Side-chain changes in a minibinder against a DUF3168 protein

The target is a DUF3168 domain-containing protein, and the sequence used here may represent just one domain of it.

Target sequence: MIDILNIIYTTLSKNDIIHTTCEERIKYYDFPSTGNSNKTFLLIIPLDVPVPTNFSSNEAMWEDFLVQIDVQSDDRLTVKQIQEEVRKEMKQIGFGQLAGGLDEYFPETGRFVDARKYSGLPYKLYQ

The binder is a helical miniprotein of 79 residues, starting from this sequence: GKITKKEIRKRAQRVLKYLKYVGFIGYQLALALQKKIKENFEDEKLKKEILKVYYKAEKANYDEFTVYVANSILEILDR

In silico complex, binder last:
């Protein structure tokens, strides 16, 4: 069984800029209440993967693996820098960015949030 | 600065707006609102009622917490 979240985690963790900025604050799903959420952090969030119910008669259609990458920081340019590195790394492992992300400042928390969605085909990761 | 009843209503609506995004953005906004109410809301009777909502939901998962808290606050304020 291929652990796609771990492949993403490992790939992002190896990037020097992501590692230097986020350190150990690369988490799955949400950021734990015991962690230091005042610093820059990154979340890897699997989205519901559609289960194909309608195959064409001549081929099976594989559904993409969907993931959202959230980056939060007190600094706007840090968020943009990290997400550009994420985009490059995700492309290297076969994940393309989808529309419909979030790029917003939240005065309530004082945080900049950049959330982007990605899709990739799992069978390409098997090779 | 103090927060008004009208501003609490707006922020609860904002919490619900961000529920559609995966992750815990709505949850963070709900917690920020809790802190602001605790520290800067001057209606002590209404404040106690609202904060009780957070206490009742404290063991729910993030999505359940966020939905319950935001809707309950709006219900209280619309009376």

The site on the target is built from strand residues Phe41, Leu43, Gln68, Asp70, Gln72, Leu102, Glu104, Phe106 and Val113, together with loop residues Asp30, Phe31, Glu108 and Thr109. It therefore mixes hydrophobic, polar and acidic side chains. The binder meets it with helices 1 and 2, the loop between them, and one residue of helix 4.

All structures and outcomes are computed, not measured, with each effect taken from a comparison of predicted interfaces. Every mutant is made from, and judged against, the best design so far, called the incumbent.

1. The change p.Gln28Thr replaces a helix 2 glutamine that hydrogen-bonds to target Gln72. Predicted binding is far weaker, and the binder cannot be placed reliably. Threonine is polar too, but probably too short to reach the same partner.

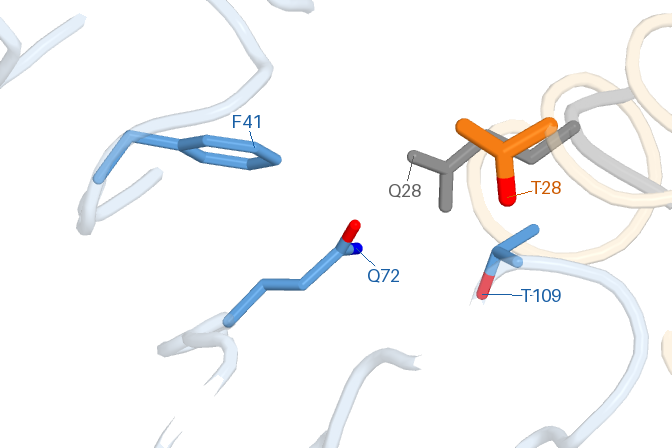
Close-up of p.Gln28Thr, with the old side chain gray, the new one orange, and target Phe41, Gln72 and Thr109 blue. The close-ups each come from a single predicted structure, whose polar contacts are dashed; the text goes by what most predictions agree on, which may be fewer bonds.

2. In p.Gln28Gly, the side chain that bonds to target Gln72 is removed altogether. Predicted affinity falls steeply, leaving no dependable model of the complex. Both replacements suggest that the long amide matters, although glycine may also loosen the helix.

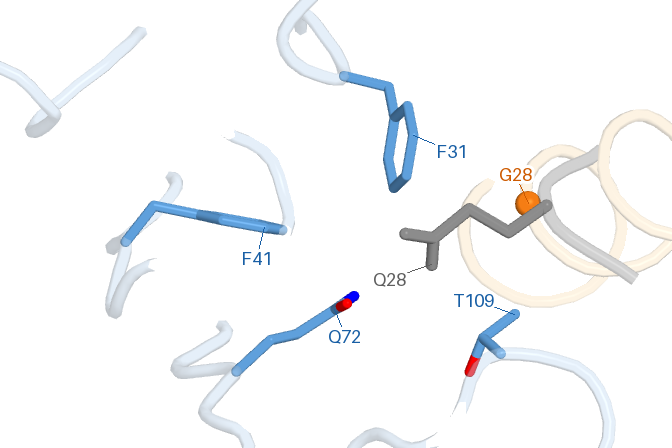
The change p.Gln28Gly beside target Phe31, Phe41, Gln72 and Thr109.

3. The mutant p.Tyr18Phe + p.Leu29Phe alters two helices. In helix 1, Tyr18 hydrogen-bonds to target Glu104 and lies against both it and Phe106; in helix 2, Leu29 rests on target Phe106 and Glu108. The pair is predicted to destabilize the complex greatly. The binding geometry becomes uncertain, and this mutant alone cannot divide the blame.

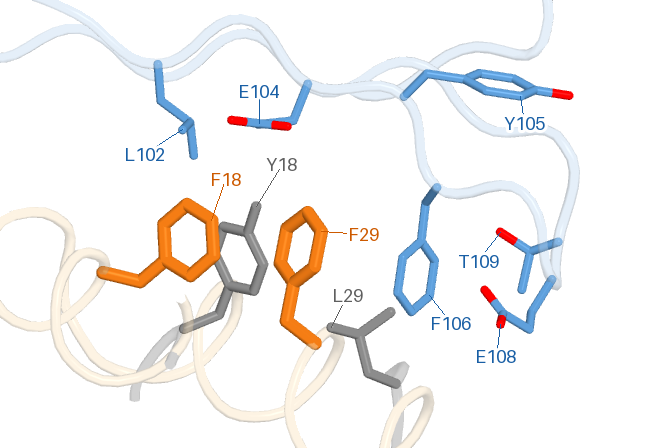
The pair p.Tyr18Phe + p.Leu29Phe with target Leu102, Glu104, Tyr105, Phe106, Glu108 and Thr109.

4. With p.Arg14Asp, the charge is reversed at a helix 1 position that forms salt bridges to target Glu104 and Glu108. The mutant is predicted to bind worse. Although binder Tyr18 gains contact with target Leu102, both bridges are gone and the aspartate sits near target Glu108, where repulsion probably adds to the cost.

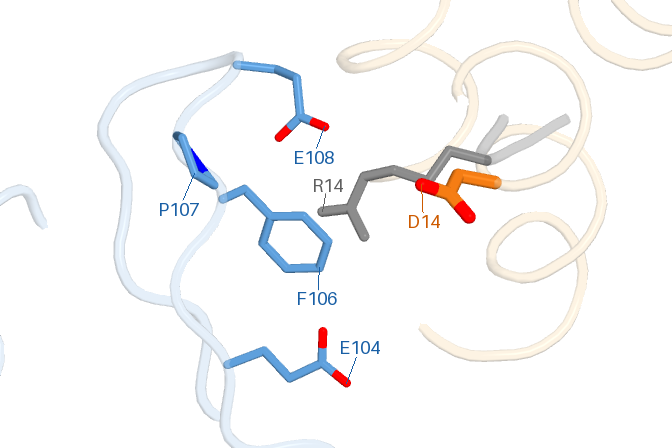
The change p.Arg14Asp with target Glu104, Phe106, Pro107 and Glu108.

5. The change p.Tyr21Ile swaps a helix 1 ring lying against target Leu102 for a branched aliphatic group. Predicted affinity rises, and this mutant becomes the incumbent. Ile21 keeps the contact and binder Tyr18 joins it on Leu102, while binder Arg14 loses its packing against target Glu108. The smaller side chain may let the helix settle better around the leucine.

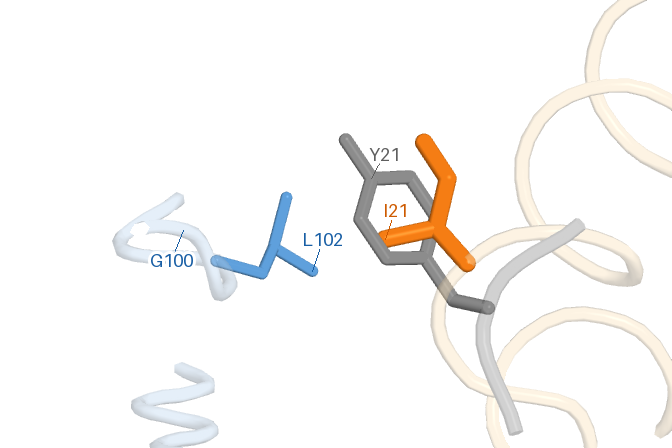
The change p.Tyr21Ile beside target Gly100 and Leu102.

6. In the binder's loop, p.Val22Ile enlarges a valine that touched target Ile45 at the start and now touches target Leu102. Predicted binding is weaker. Ile22 reaches target Leu102 and Ala115, but binder Ile21 loses its hold on Leu102, so the two neighbours may be competing for space.

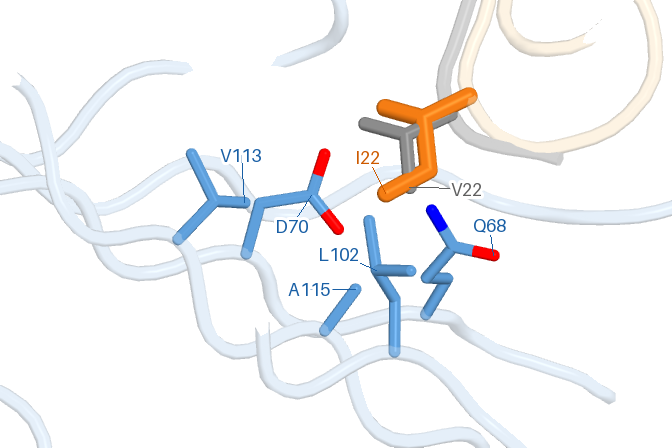
The change p.Val22Ile among target Gln68, Asp70, Leu102, Val113 and Ala115.

7. The change p.Leu29Lys puts a positive charge where leucine meets target Phe106 and Glu108. This mutant is predicted to bind far worse, with no trustworthy placement on the target. A nearby acid does not guarantee a useful salt bridge, and leucine's fit against the aromatic ring probably counts for more.

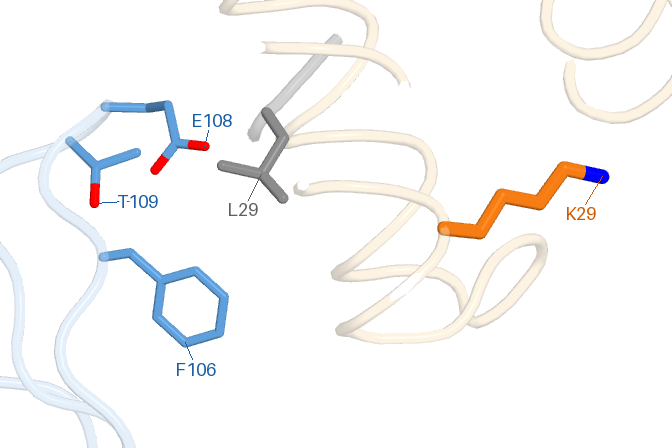
The p.Leu29Lys variant laid onto the incumbent's pose, with target Phe106, Glu108 and Thr109.

8. Taken alone, p.Tyr18Phe removes the hydroxyl from a residue that touches target Leu102, Glu104 and Phe106 and hydrogen-bonds to Glu104. Predicted affinity falls. The ring keeps all its packing partners, which points to the missing hydrogen bond as the cause.

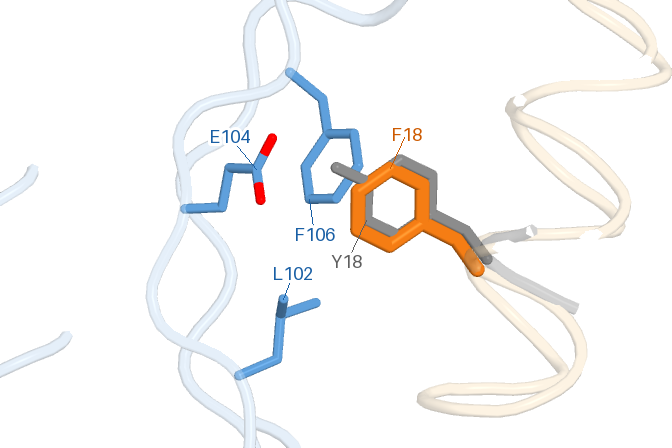
The change p.Tyr18Phe with target Leu102, Glu104 and Phe106.

9. In p.Ile21Trp, a large aromatic group replaces the isoleucine on target Leu102. The change is predicted to destabilize the complex. Tryptophan leaves the leucine and only grazes target Gln68 and Gly100. As with the original tyrosine, a bulky ring seems to fit less well than a compact side chain.

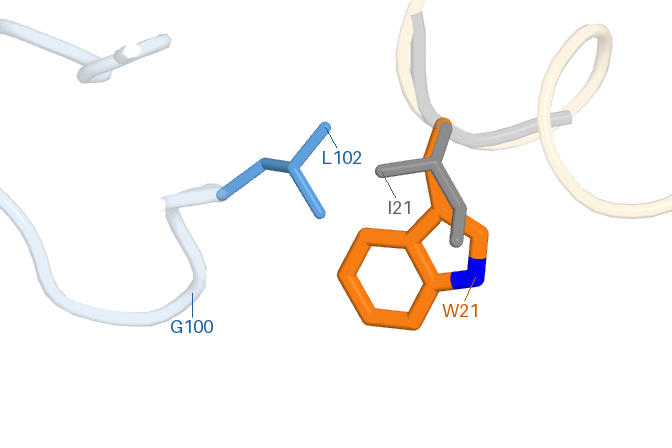
The change p.Ile21Trp beside target Gly100 and Leu102.

10. The change p.Arg14Val removes an arginine that, in this incumbent, forms a salt bridge to target Glu108. Predicted binding is much weaker, and the new contacts cannot be read with confidence. Losing the charge probably hurts, as with aspartate, and valine is also a poor helix former.

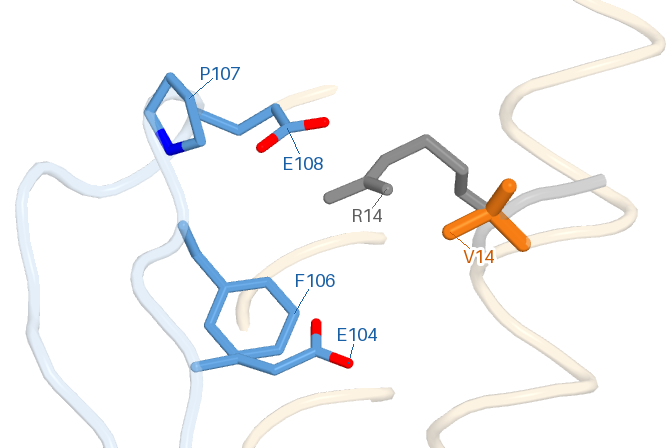
The change p.Arg14Val with target Glu104, Phe106, Pro107 and Glu108.

11. In helix 4, p.Thr66Ile alters a residue with no consistent contact to the target. Predicted affinity falls sharply, and the binder's position becomes uncertain. The contacts do not explain this result; an effect on the binder's own fold is one possibility.

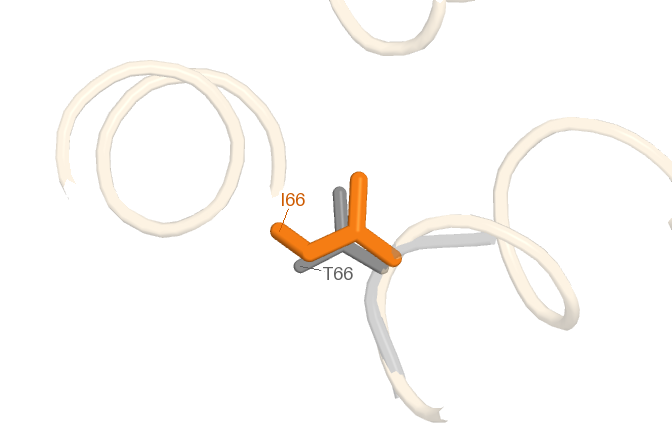
The p.Thr66Ile variant laid onto the incumbent's pose, with no target residue near enough to draw.

12. The change p.Ile25Lys affects a helix 2 residue seated on target Phe106 and Val113. It is predicted to destabilize the complex severely, and no reliable arrangement emerges. The likely cost is that of pressing a charged group into a hydrophobic patch.

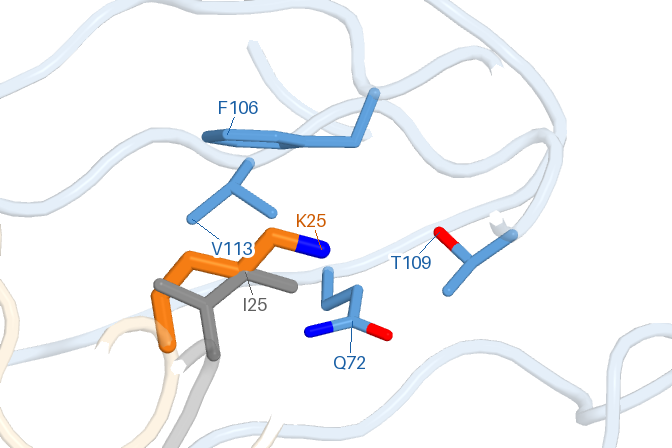
The change p.Ile25Lys among target Gln72, Phe106, Thr109 and Val113.

13. The mutant p.Ile21Leu + p.Leu29Asn changes both the isoleucine on target Leu102 and the leucine on target Phe106 and Glu108. Predicted binding is far weaker, without a well-defined complex. The polar asparagine is the likelier culprit, given the result with lysine there, but neither change is tested alone.

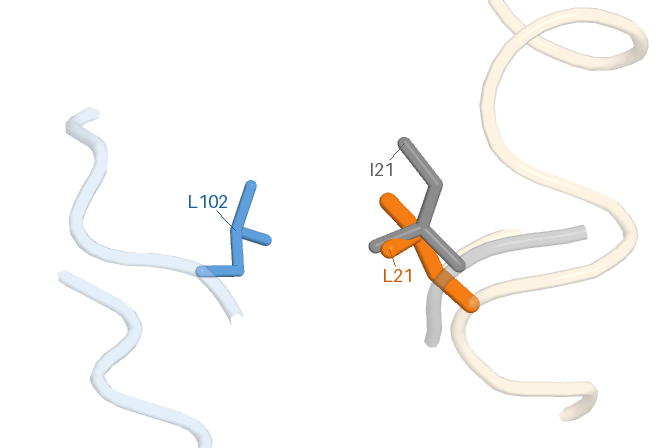
The p.Ile21Leu change beside target Leu102, with the variant laid onto the incumbent's pose.

14. By itself, p.Leu29Phe sets a ring where leucine contacts target Phe106 and Glu108. The mutant is predicted to bind much worse and cannot be positioned with confidence. Hydrophobicity is apparently not enough here, and leucine's size and shape seem to matter too. Both changes from mutant 3 have now been unfavorable separately.

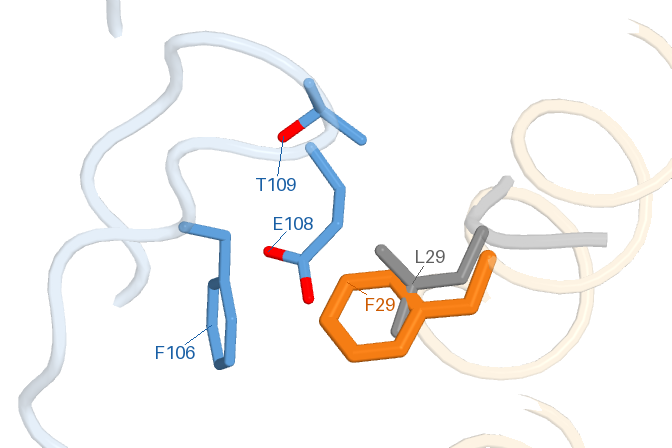
The change p.Leu29Phe with target Phe106, Glu108 and Thr109.

15. The change p.Ile25Leu moves the branch point of the side chain on target Phe106 and Val113. Predicted binding is stronger, so it joins p.Tyr21Ile in the incumbent. Leu25 keeps the same partners, and a backbone hydrogen bond appears between binder Ile21 and target Gln68. Unlike lysine, leucine preserves the hydrophobic contact, and its shape may allow the binder to seat more closely.

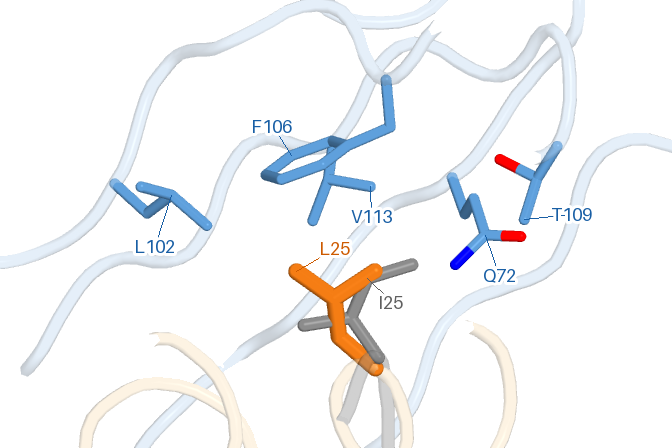
The change p.Ile25Leu among target Gln72, Leu102, Phe106, Thr109 and Val113.

16. The mutant p.Val22Ser + p.Tyr62Lys alters the loop valine, now lying against target Asp70, and a helix 4 tyrosine that rests on target Asp30. The pair is predicted to stabilize the complex, and both changes are carried forward. Ser22 hydrogen-bonds to Asp70, while Lys62 stays against Asp30 and adds a salt bridge. Each acid gains a complementary partner, a plausible reason for the improvement, though neither change can be credited separately.

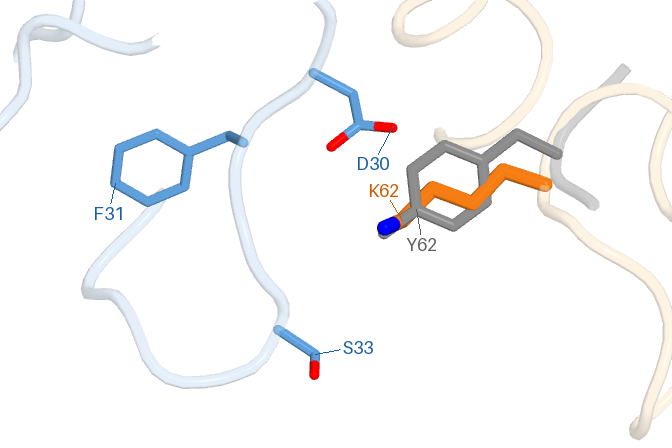
The p.Tyr62Lys change with target Asp30, Phe31 and Ser33.

17. With p.Tyr18Ala, a methyl group replaces the side chain that spans target Leu102, Glu104 and Phe106 and hydrogen-bonds to Glu104. Predicted affinity falls a long way. Alanine makes no lasting contact, although binder Arg14 now touches target Phe106. The loss is larger than with phenylalanine, suggesting that the ring contributes as well as the hydroxyl.

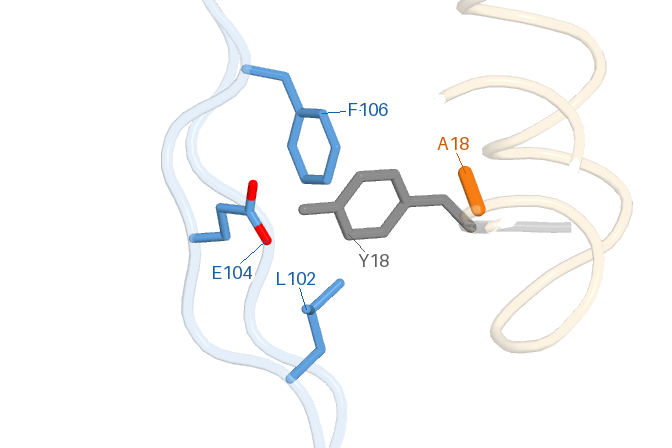
The change p.Tyr18Ala with target Leu102, Glu104 and Phe106.

18. The mutant p.Tyr18Arg + p.Ser22Asn replaces that same tyrosine and the serine bonded to target Asp70. It is predicted to bind far worse, and its placement is too uncertain to assign contacts. Arginine complements target Glu104 in charge but may not reproduce the ring's packing, and asparagine may be too large for the serine's place. The two effects cannot be separated.

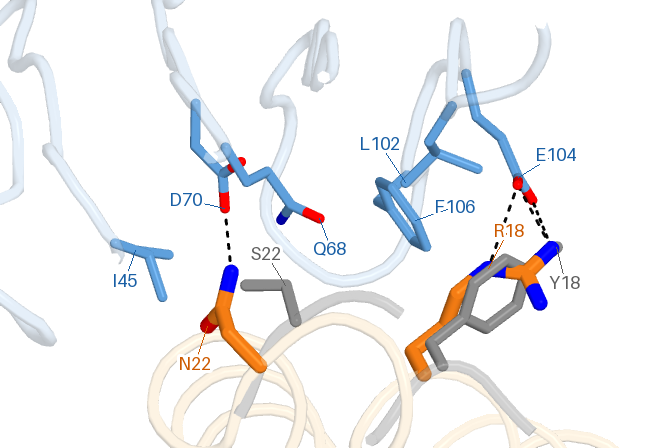
The pair p.Tyr18Arg + p.Ser22Asn with target Ile45, Gln68, Asp70, Leu102, Glu104 and Phe106.

19. The change p.Ser22Ile exchanges the hydrogen-bond partner of target Asp70 for a hydrocarbon side chain. Predicted binding is much weaker, with no convincing bound arrangement. Isoleucine has now lost to both valine and serine here, probably through its bulk, and in this case also through the missing hydroxyl.

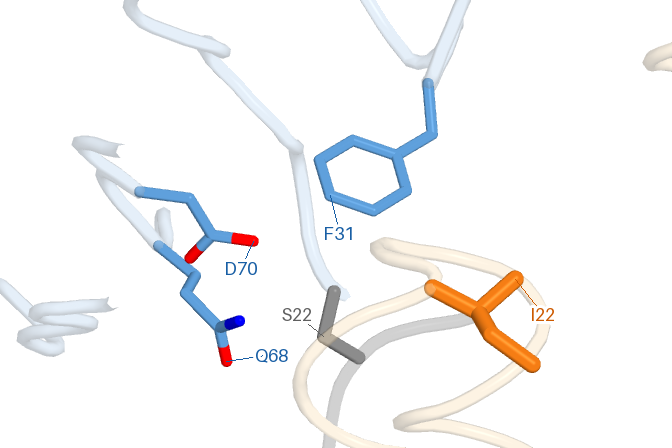
The change p.Ser22Ile beside target Phe31, Gln68 and Asp70.

The best design overall is mutant 16, which carries p.Tyr21Ile + p.Val22Ser + p.Ile25Leu + p.Tyr62Lys. Its interface is modelled with confidence, and its predicted binding is far stronger than that of the starting design.

Final sequence: GKITKKEIRKRAQRVLKYLKISGFLGYQLALALQKKIKENFEDEKLKKEILKVYYKAEKANKDEFTVYVANSILEILDR

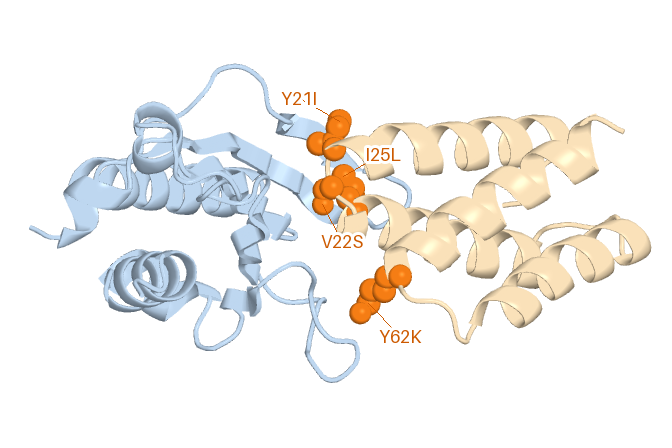
The whole final complex, with the target pale blue, the binder pale orange, and side chains that differ from the start as orange spheres.

The predictions favor a binder that covers this target's hydrophobic residues with closely fitting side chains. That means a compact isoleucine at binder position 21 for target Leu102, leucine at 25 for target Phe106 and Val113, and leucine at 29 for target Phe106 and Glu108. Position 18 does best as tyrosine, which supplies both a ring for packing and a hydroxyl for target Glu104. Binder Phe24 covers target Asp30, Phe31, Phe41 and Leu43, and binder Arg11 and Ala32 touch target Glu108, but these positions are never varied, so their preferences remain unknown.

Around this packing, the predictions favor matched polar partners: binder Arg14 for target Glu108, binder Gln28 for target Gln72 and, introduced together, binder Ser22 and Lys62 for target Asp70 and Asp30. On the binder, they argue against large rings at 21 or 29, lysine at 25 or 29, isoleucine at 22, a shortened side chain at 18 or 28, and loss of the positive charge at 14. They also favor keeping Thr66 over isoleucine, even though it makes no regular contact with the target.